Nanobody variants against endoribonuclease YbeY

The target is bacterial endoribonuclease YbeY: MALSFRNQQKIIPIDTRTLRKTQQRLLAALDCRNCELSVRIVDDAHIRRLNAQYRGIDRPTDVLAFPMREGAFAHLHPQLLGDIVISAETAQRQAHARRHSLTAELTHLLIHGTLHLLGYDHEISPVDARLMRAKERDLWRLVAPMVMVSAERQSPAPQRQPSTPGRQSEP

The starting nanobody, numbered sequentially along its chain: QLQLVESGGGLVQAGGSMRLSCAASGSIFLLMYGWHRQAPGKQRELVAAIQLALTYYDDSVKGRFTISRDNTKNTVYLQMNSLKVEDTAVYYCARLRNGNLLIADYWGQGTQVTVSS

In silico complex, binder last:
């Protein structure tokens, strides 16, 4: 199986089914349906340990990407993209701050991690950052309909409410 | 070692079309490739790049040129339409450092494209 998608935390409820399908769609759109990719959704404690171990930064982060080693390994493992690890807890805080759904935030982090596995890096120069952000927007537009439709099914219809209460008989 | 062989260049009238090919001696699947060009007296400049389905185009060619690839033939293509005299240059295929449009790790020998008015 080319995509391995695992939720390894129980603190934050996540829509794993939608996220797996979204990542599959991203890979298909990239002409990378058979690429080997591992995605793990973890908690802050887990990603903090990974961040300290691999980046020397002892704090949680939203996403870590572990690309296949460059150059010589391309011909040995031509379809191995690498690993993405995302903190559900950090993603939830970012979704709240950015006023969109957790599924939308996790999707943005999947796109970000995927581009990092392809070698994009927003920290090299302003030109590289602009390029990466442009590609993030392109990939978001591709998957947003399925992410936004899923979020709409989960949300109650907006009401003008006041709190006239328990008359939720309305649509 | 990686070998990149360009073909398809030549003489074409303004407004015409031409397709360049770049055959790589190894897999192109996850790797970033680009077409650069160098007009007489000018610096070599990136024209287009591709990695998987992600593409980049210089503004001067956007809408006229299309980069594509065939992974089974390990070949990258540049379809050039609505050619202008200003497109006259030597065109080079390059393997770019993944995700980085500014660094080419390997170059082909180049193929001349001449657009006559």
């Amino acid at each position: 199986m080319a995509l391995s998608f695992r939720n390894q935390q129980k603190i934050i409820p996540i829509d794993t089914r939608t996220l797996r399908k979204t990542q599959q769609r991203l890979l298909a759109a990239l002409d990378c349906r058979n690429c080997e990719l591992s995605v793990r959704i973890v908690d802050d404690a887990h990603i903090r340990r990974l961040n300290a171990q691999y980046r020397g930064i002892d704090r949680p982060t939203d996403v870590l990407a572990f690309p296949m080693r460059e150059g010589a390994f391309a011909h040995l493992h031509p379809q191995l993209l690498g690993d993405i690890v995302i903190s559900a807890e950090t993603a939830q805080r970012q979704a709240h701050a950015r006023r969109h759904s957790l599924t939308a935030e996790l999707t943005h982090l999947l796109i970000h991690g995927t581009l990092h596995l392809l070698g994009y890096d927003h920290e090299i120069s302003p030109v590289d950052a602009r390029l990466m952000r442009a590609k993030e927007r392109d990939l978001w537009r591709l998957v947003a309909p399925m992410v936004m439709v899923s979020a709409e099914r989960q949300s109650p219809a907006p009401q003008r409410q006041p709190s006239t209460p328990g008359r939720q008989s309305e649509p | 070692q990686l070998q990149l062989v360009e073909s398809g260049g030549g003489l074409v009238q303004a407004g015409g079309s031409m397709r360049l090919s770049c055959a790589a001696s190894g897999s192109i699947f996850l790797l970033m490739y680009g077409w650069h060009r160098q007009a007489p007296g000018k610096q070599r400049e990136l024209v287009a790049a591709i990695q998987l389905a992600l593409t980049y185009y210089d503004d001067s060619v956007k809408g006229r040129f299309t980069i594509s690839r065939d992974n089974t033939k390990n070949t990258v293509y540049l379809q050039m339409n609505s050619l202008k005299v200003e497109d006259t240059a030597v065109y080079y295929c390059a393997r770019l450092r993944n995700g980085n449009l500014l660094i080419a790790d390997y170059w082909g020998q180049g193929t001349q494209v001449t657009v006559s008015s």

Every structure here is predicted, and every verdict on binding is computed from those structures rather than measured.

Q: Binder Leu30, in CDR1, rests against target Pro78, Gln79 and Leu81. How does L30T affect binding?

A: Predicted binding is about the same, so the starting design remains the current lead. Thr30 keeps the Leu81 contact and hydrogen-bonds to the Pro78 backbone, while binder Phe29 also reaches Pro78. These gains may offset the lost packing.

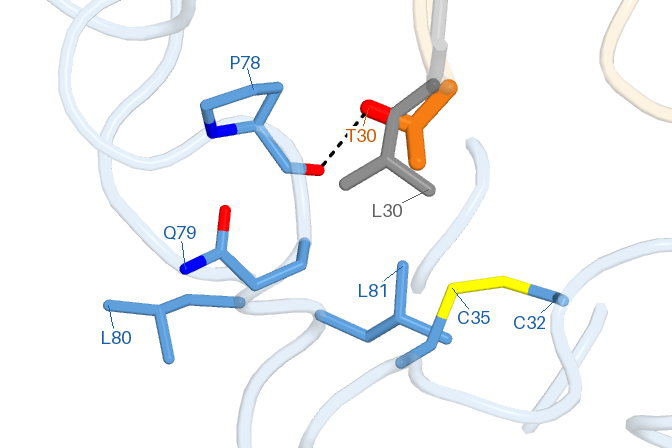
L30T, with the old side chain gray, the new one orange and target residues, including Pro78, Gln79 and Leu81, blue. Only one of the repeated predictions is pictured each time, with dashes for its possible hydrogen bonds; a bond that most other predictions lack is treated as absent in the text.

Q: Binder Gly99, in CDR3, grazes target Leu118, Gly119 and Tyr120. Does the nanobody bind better with G99F?

A: No, it is predicted to bind worse. The mutant cannot be placed reliably on the target, perhaps because a ring needs more room than this position offers.

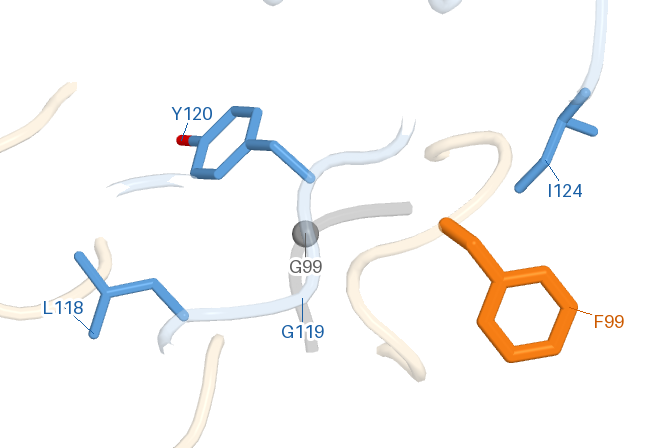
G99F laid onto the earlier design's pose, near target Leu118, Gly119 and Tyr120.

Q: Binder Leu54, in CDR2, lies against target Leu30 and Tyr120. Any binding benefit from L54F?

A: None; it is a predicted liability. No dependable binding pose emerges. Both side chains are hydrophobic, so size or shape probably matters here.

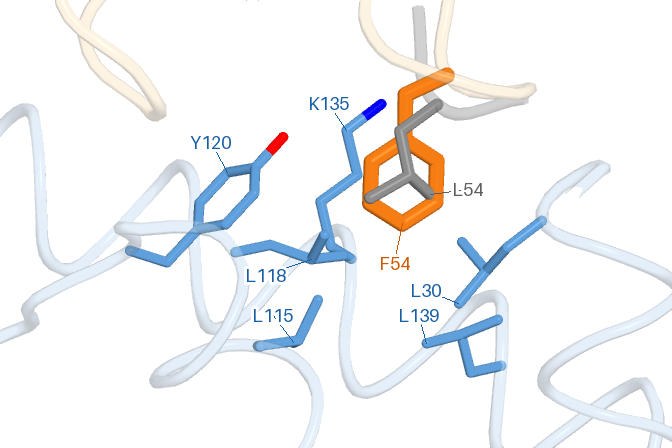
L54F among target Leu30, Leu118, Tyr120 and Lys135.

Q: Binder Gly99 only skims target residues 118 to 120. Any binding penalty from G99M?

A: Yes, a predicted penalty. The mutant's placement is uncertain. Flexible methionine fares poorly just as phenylalanine does, suggesting that flexibility cannot make up for added bulk.

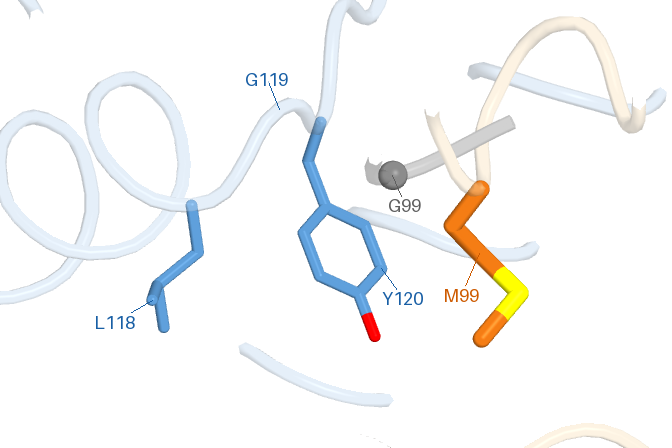
G99M beside target Leu118, Gly119 and Tyr120.

Q: Binder Gln51, in CDR2, touches target Leu118 and hydrogen-bonds to its backbone. What is the effect of Q51Y?

A: Strongly unfavourable: modelled binding suffers greatly. There is no trustworthy pose to inspect, but a bulky ring probably cannot reproduce the bond made by glutamine's amide.

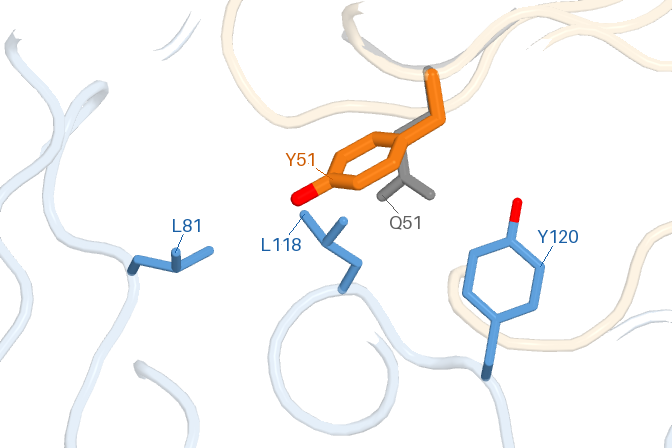
Q51Y overlaid on the earlier pose, with target Leu81, Leu118 and Tyr120.

Q: Binder Leu52, in CDR2, nestles among target Leu30, Cys32 and Leu118. Is binding better with L52T?

A: No, it is predicted to be far worse. The mutant finds no convincing position. Threonine is likely too short and polar for this hydrophobic patch.

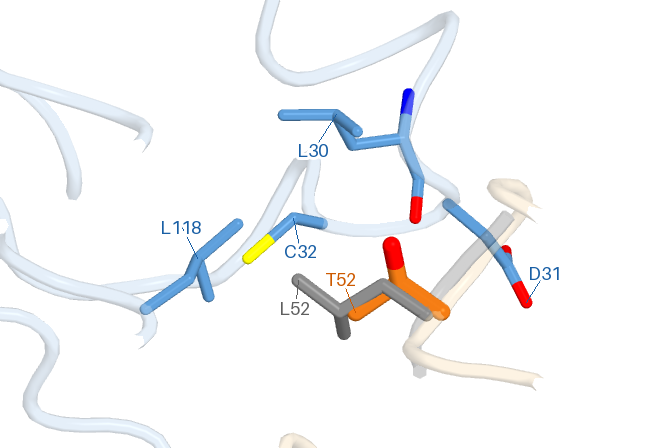
L52T overlaid on the earlier pose, with target Leu30, Cys32 and Leu118.

Q: Binder Asn100, in CDR3, brushes target Ile124 and Asp128. Any binding benefit from N100S?

A: Yes, a predicted benefit, and this mutant becomes the current lead. Ser100 hydrogen-bonds to Asp128, and binder Leu101 adds a backbone bond to Asp128 and packing against target Val127. Binder Gln51 gains a hydrogen bond to target Tyr120 but loses its packing with Leu118. Serine's short side chain may let CDR3 settle closer to the target helix.

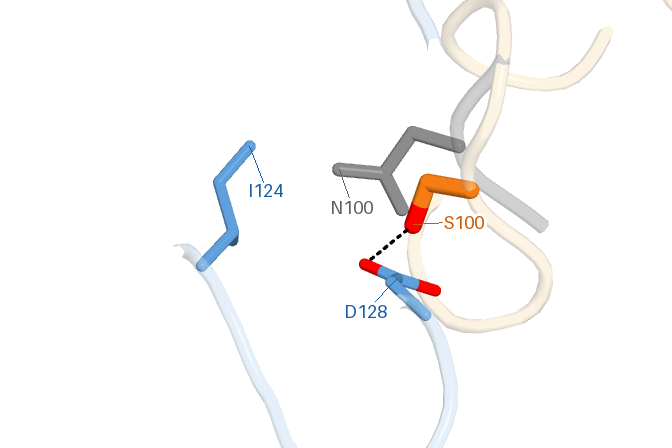
N100S beside target Ile124 and Asp128.

Q: Binder Ala104, in CDR3, has no lasting contact with the target. Any binding penalty from A104V?

A: None; it is a predicted bonus, making N100S/A104V the current lead. Val104 makes no consistent contact either, so the contacts do not explain the gain.

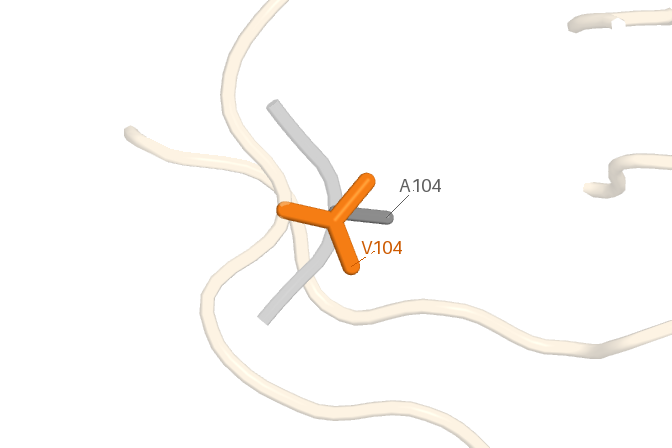
A104V, with no target residue close enough to draw.

Q: Binder Leu102, in CDR3, leans on target Val127. How does L102F affect binding?

A: Predicted binding suffers badly. Phe102 still meets Val127, so the contacts alone give no reason. The larger, rigid ring may fit poorly against the helix.

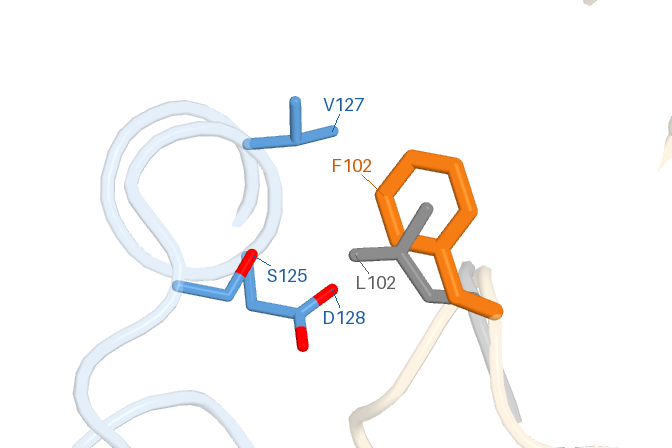
L102F near target Ser125, Val127 and Asp128.

Q: Binder Ser100 hydrogen-bonds to target Asp128. Does the nanobody bind better with S100N?

A: No, far worse in the prediction. Asn100 makes only glancing contact with Ile124 and Asp128. Binder Leu101 loses its Val127 contact and its backbone bond to Asp128, and binder Gln51 loses its bond to Tyr120. Serine appears to support this whole network.

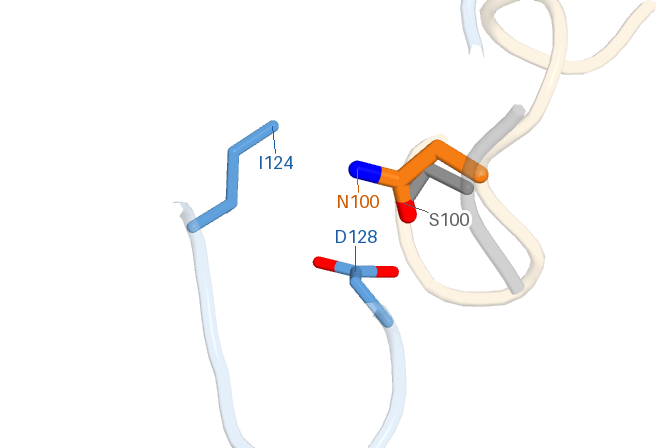
S100N beside target Ile124 and Asp128.

Q: In the current lead, binder Gln51 touches target Leu118 and hydrogen-bonds to both its backbone and Tyr120. Any binding benefit from Q51T?

A: None; it is a major predicted liability. No reliable pose results. Threonine is polar but probably too short to reach both partners.

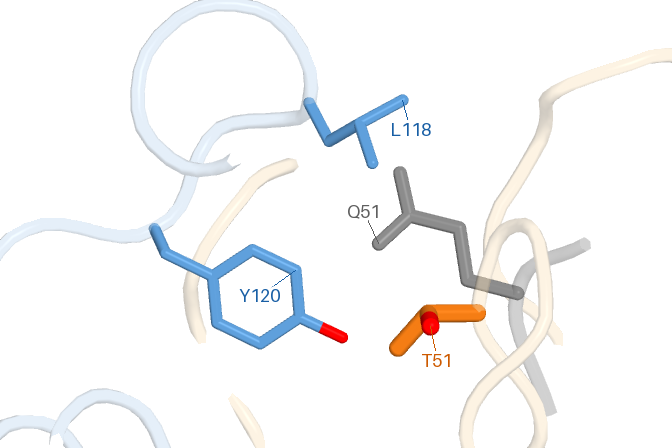
Q51T overlaid on the earlier pose, with target Leu118 and Tyr120.

Q: Binder Leu52 sits against target Leu30, Cys32 and Leu118. Any binding penalty from L52G?

A: Yes, a heavy predicted penalty. Gly52 scarcely reaches target Leu30, and binder Ala53 loses its backbone-to-backbone bond with that residue. CDR1 changes too: binder Leu30 trades target Gln79 and Leu81 for Cys32, and binder Phe29 picks up Pro78. Leucine's hydrophobic bulk seems to anchor the surrounding interface.

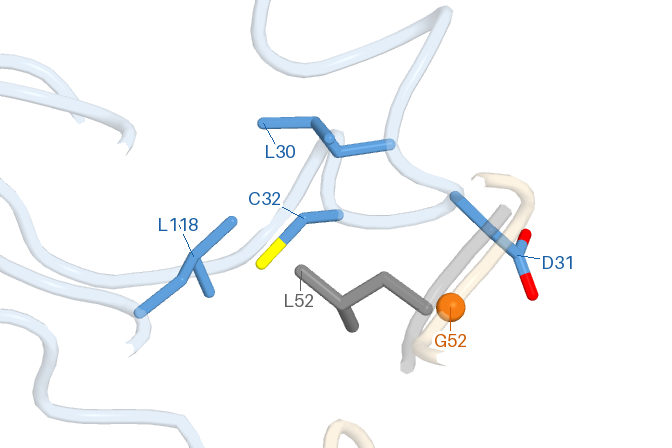
L52G among target Leu30, Asp31, Cys32 and Leu118.

Q: Binder Asn98, in CDR3, lightly touches target Leu118 and Gly119. What is the effect of N98L?

A: Strongly unfavourable: computed binding falls sharply. Leu98 lies against target Arg69 instead, which does not explain the loss. Asparagine may help shape the loop in a way leucine cannot.

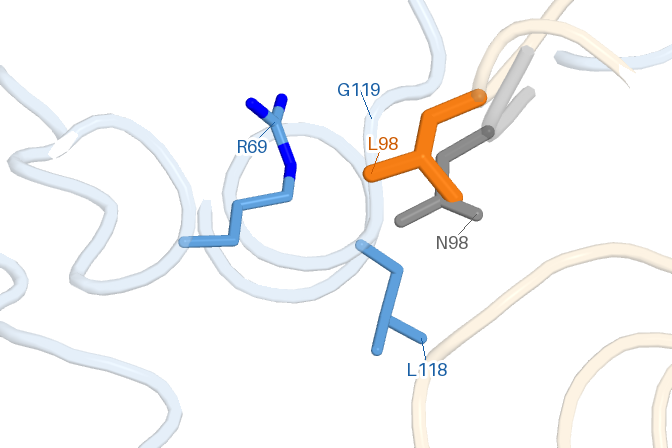
N98L near target Arg69, Leu118 and Gly119.

Q: Binder Ser100 has target Asp128 as its hydrogen-bond partner. Is binding better with S100Y?

A: No, it is expected to be far worse. Tyr100 presses against target Ile124 and Asp128 without that bond. Its hydroxyl probably sits too far from the backbone to stand in for serine's.

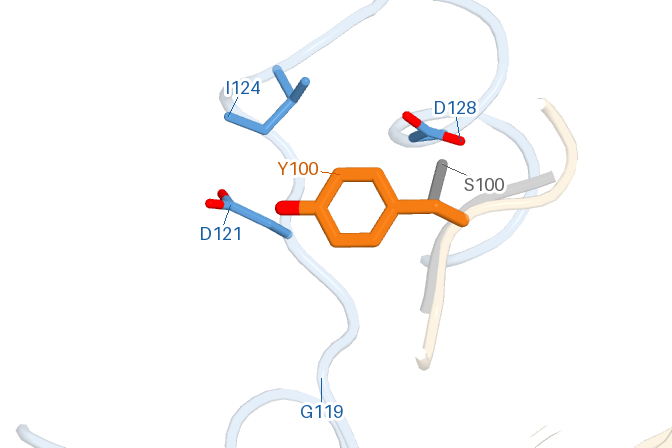
S100Y near target Gly119, Asp121, Ile124 and Asp128.

Q: Binder Leu30 contacts the target loop at Pro78, Gln79 and Leu81. Any binding benefit from L30G?

A: No real benefit or harm is predicted, and the current lead stays. Gly30 merely grazes target Arg69, while binder Phe29 gains contact with Pro78. As with threonine, Phe29 may compensate, leaving the side chain at position 30 dispensable.

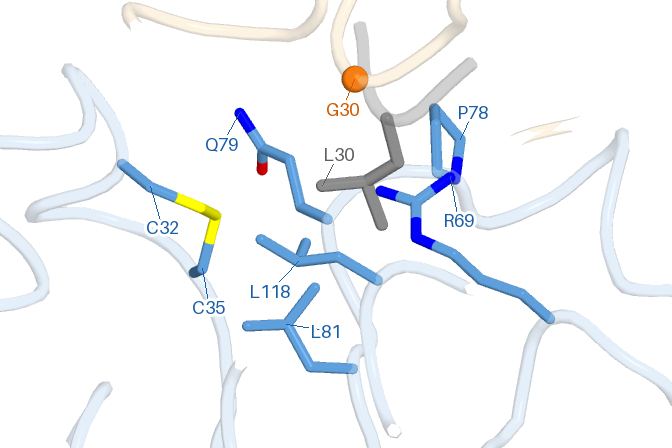
L30G near target Arg69, Pro78, Gln79 and Leu81.

Q: Binder Gln51 bonds to target Tyr120 and the Leu118 backbone. Any binding penalty from Q51L?

A: Yes, a large predicted penalty. The binding pose is unresolved. Leucine is close to glutamine in size, but its side chain cannot hydrogen-bond. Together with tyrosine and threonine, this suggests that both the amide and its reach matter.

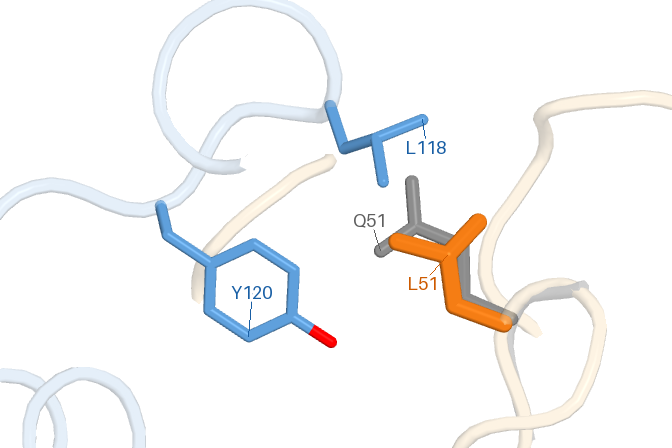
Q51L overlaid on the earlier pose, with target Leu118 and Tyr120.

Q: Binder Gly99 now skims target Leu118, Gly119, Tyr120, Asp128 and Leu131. How does G99T affect binding?

A: Modelled binding suffers severely, and the mutant has no well-defined pose. Even a modest side chain is disfavoured, so the loop may need glycine's small size or its unusual backbone angles.

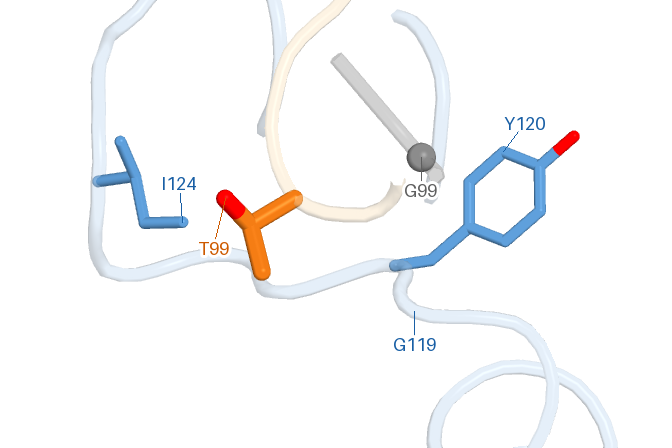
G99T overlaid on the earlier pose, with target Gly119, Tyr120 and Ile124.

Q: Binder Leu102 rests on target Val127. Does the nanobody bind better with L102V?

A: Yes, it is predicted to bind better, and the edit joins the current lead. Val102 keeps the same partner. With valine ahead of leucine and phenylalanine well behind, a compact side chain probably fits best.

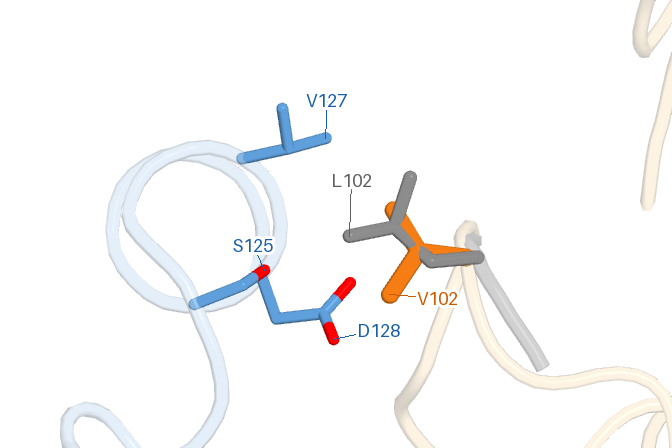
L102V near target Ser125, Val127 and Asp128.

The best design overall is N100S/A104V/L102V, with a confidently modelled interface and far better predicted binding than the start: QLQLVESGGGLVQAGGSMRLSCAASGSIFLLMYGWHRQAPGKQRELVAAIQLALTYYDDSVKGRFTISRDNTKNTVYLQMNSLKVEDTAVYYCARLRNGSLVIVDYWGQGTQVTVSS

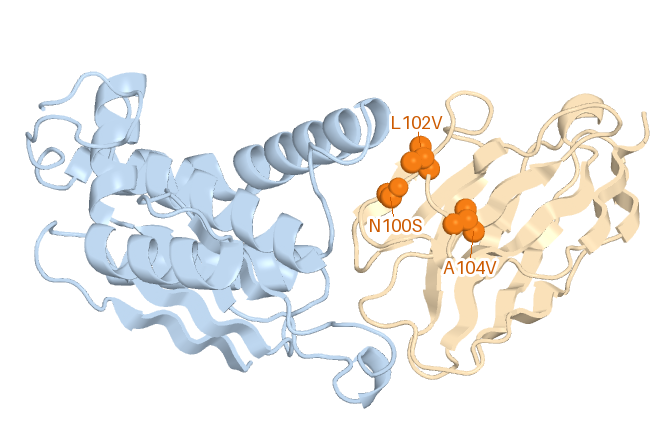
The whole final complex, with the target pale blue, the binder pale orange and the side chains changed by N100S/A104V/L102V as orange spheres.

Against YbeY, the predictions favour a binder anchored through CDR2. Leucines at binder positions 52 and 54 cover the hydrophobic surface around target Leu30, while the amide of binder Gln51 reaches target Tyr120 and the Leu118 backbone. In CDR3 they favour small residues: glycine at 99, serine at 100 to bond with target Asp128, and valine at 102 against target Val127. Binder Asn98 and Val104 are also preferred, for reasons the contacts leave open.

Other modelled contacts are untested by edits. Binder Phe29 lies on target Cys35 and Gln79, and binder Leu101 on target Val127 and Leu131. The backbones of binder Ala53 and Thr55 bond to target Leu30 and Lys135 respectively, and binder framework Arg69 forms a salt bridge with target Asp31.

Binder position 30 tolerates threonine or glycine. Elsewhere on the binder, the predictions argue against replacing Gln51, shrinking Leu52, putting leucine at 98, adding a side chain at 99, or placing aromatic rings at 54, 100 or 102.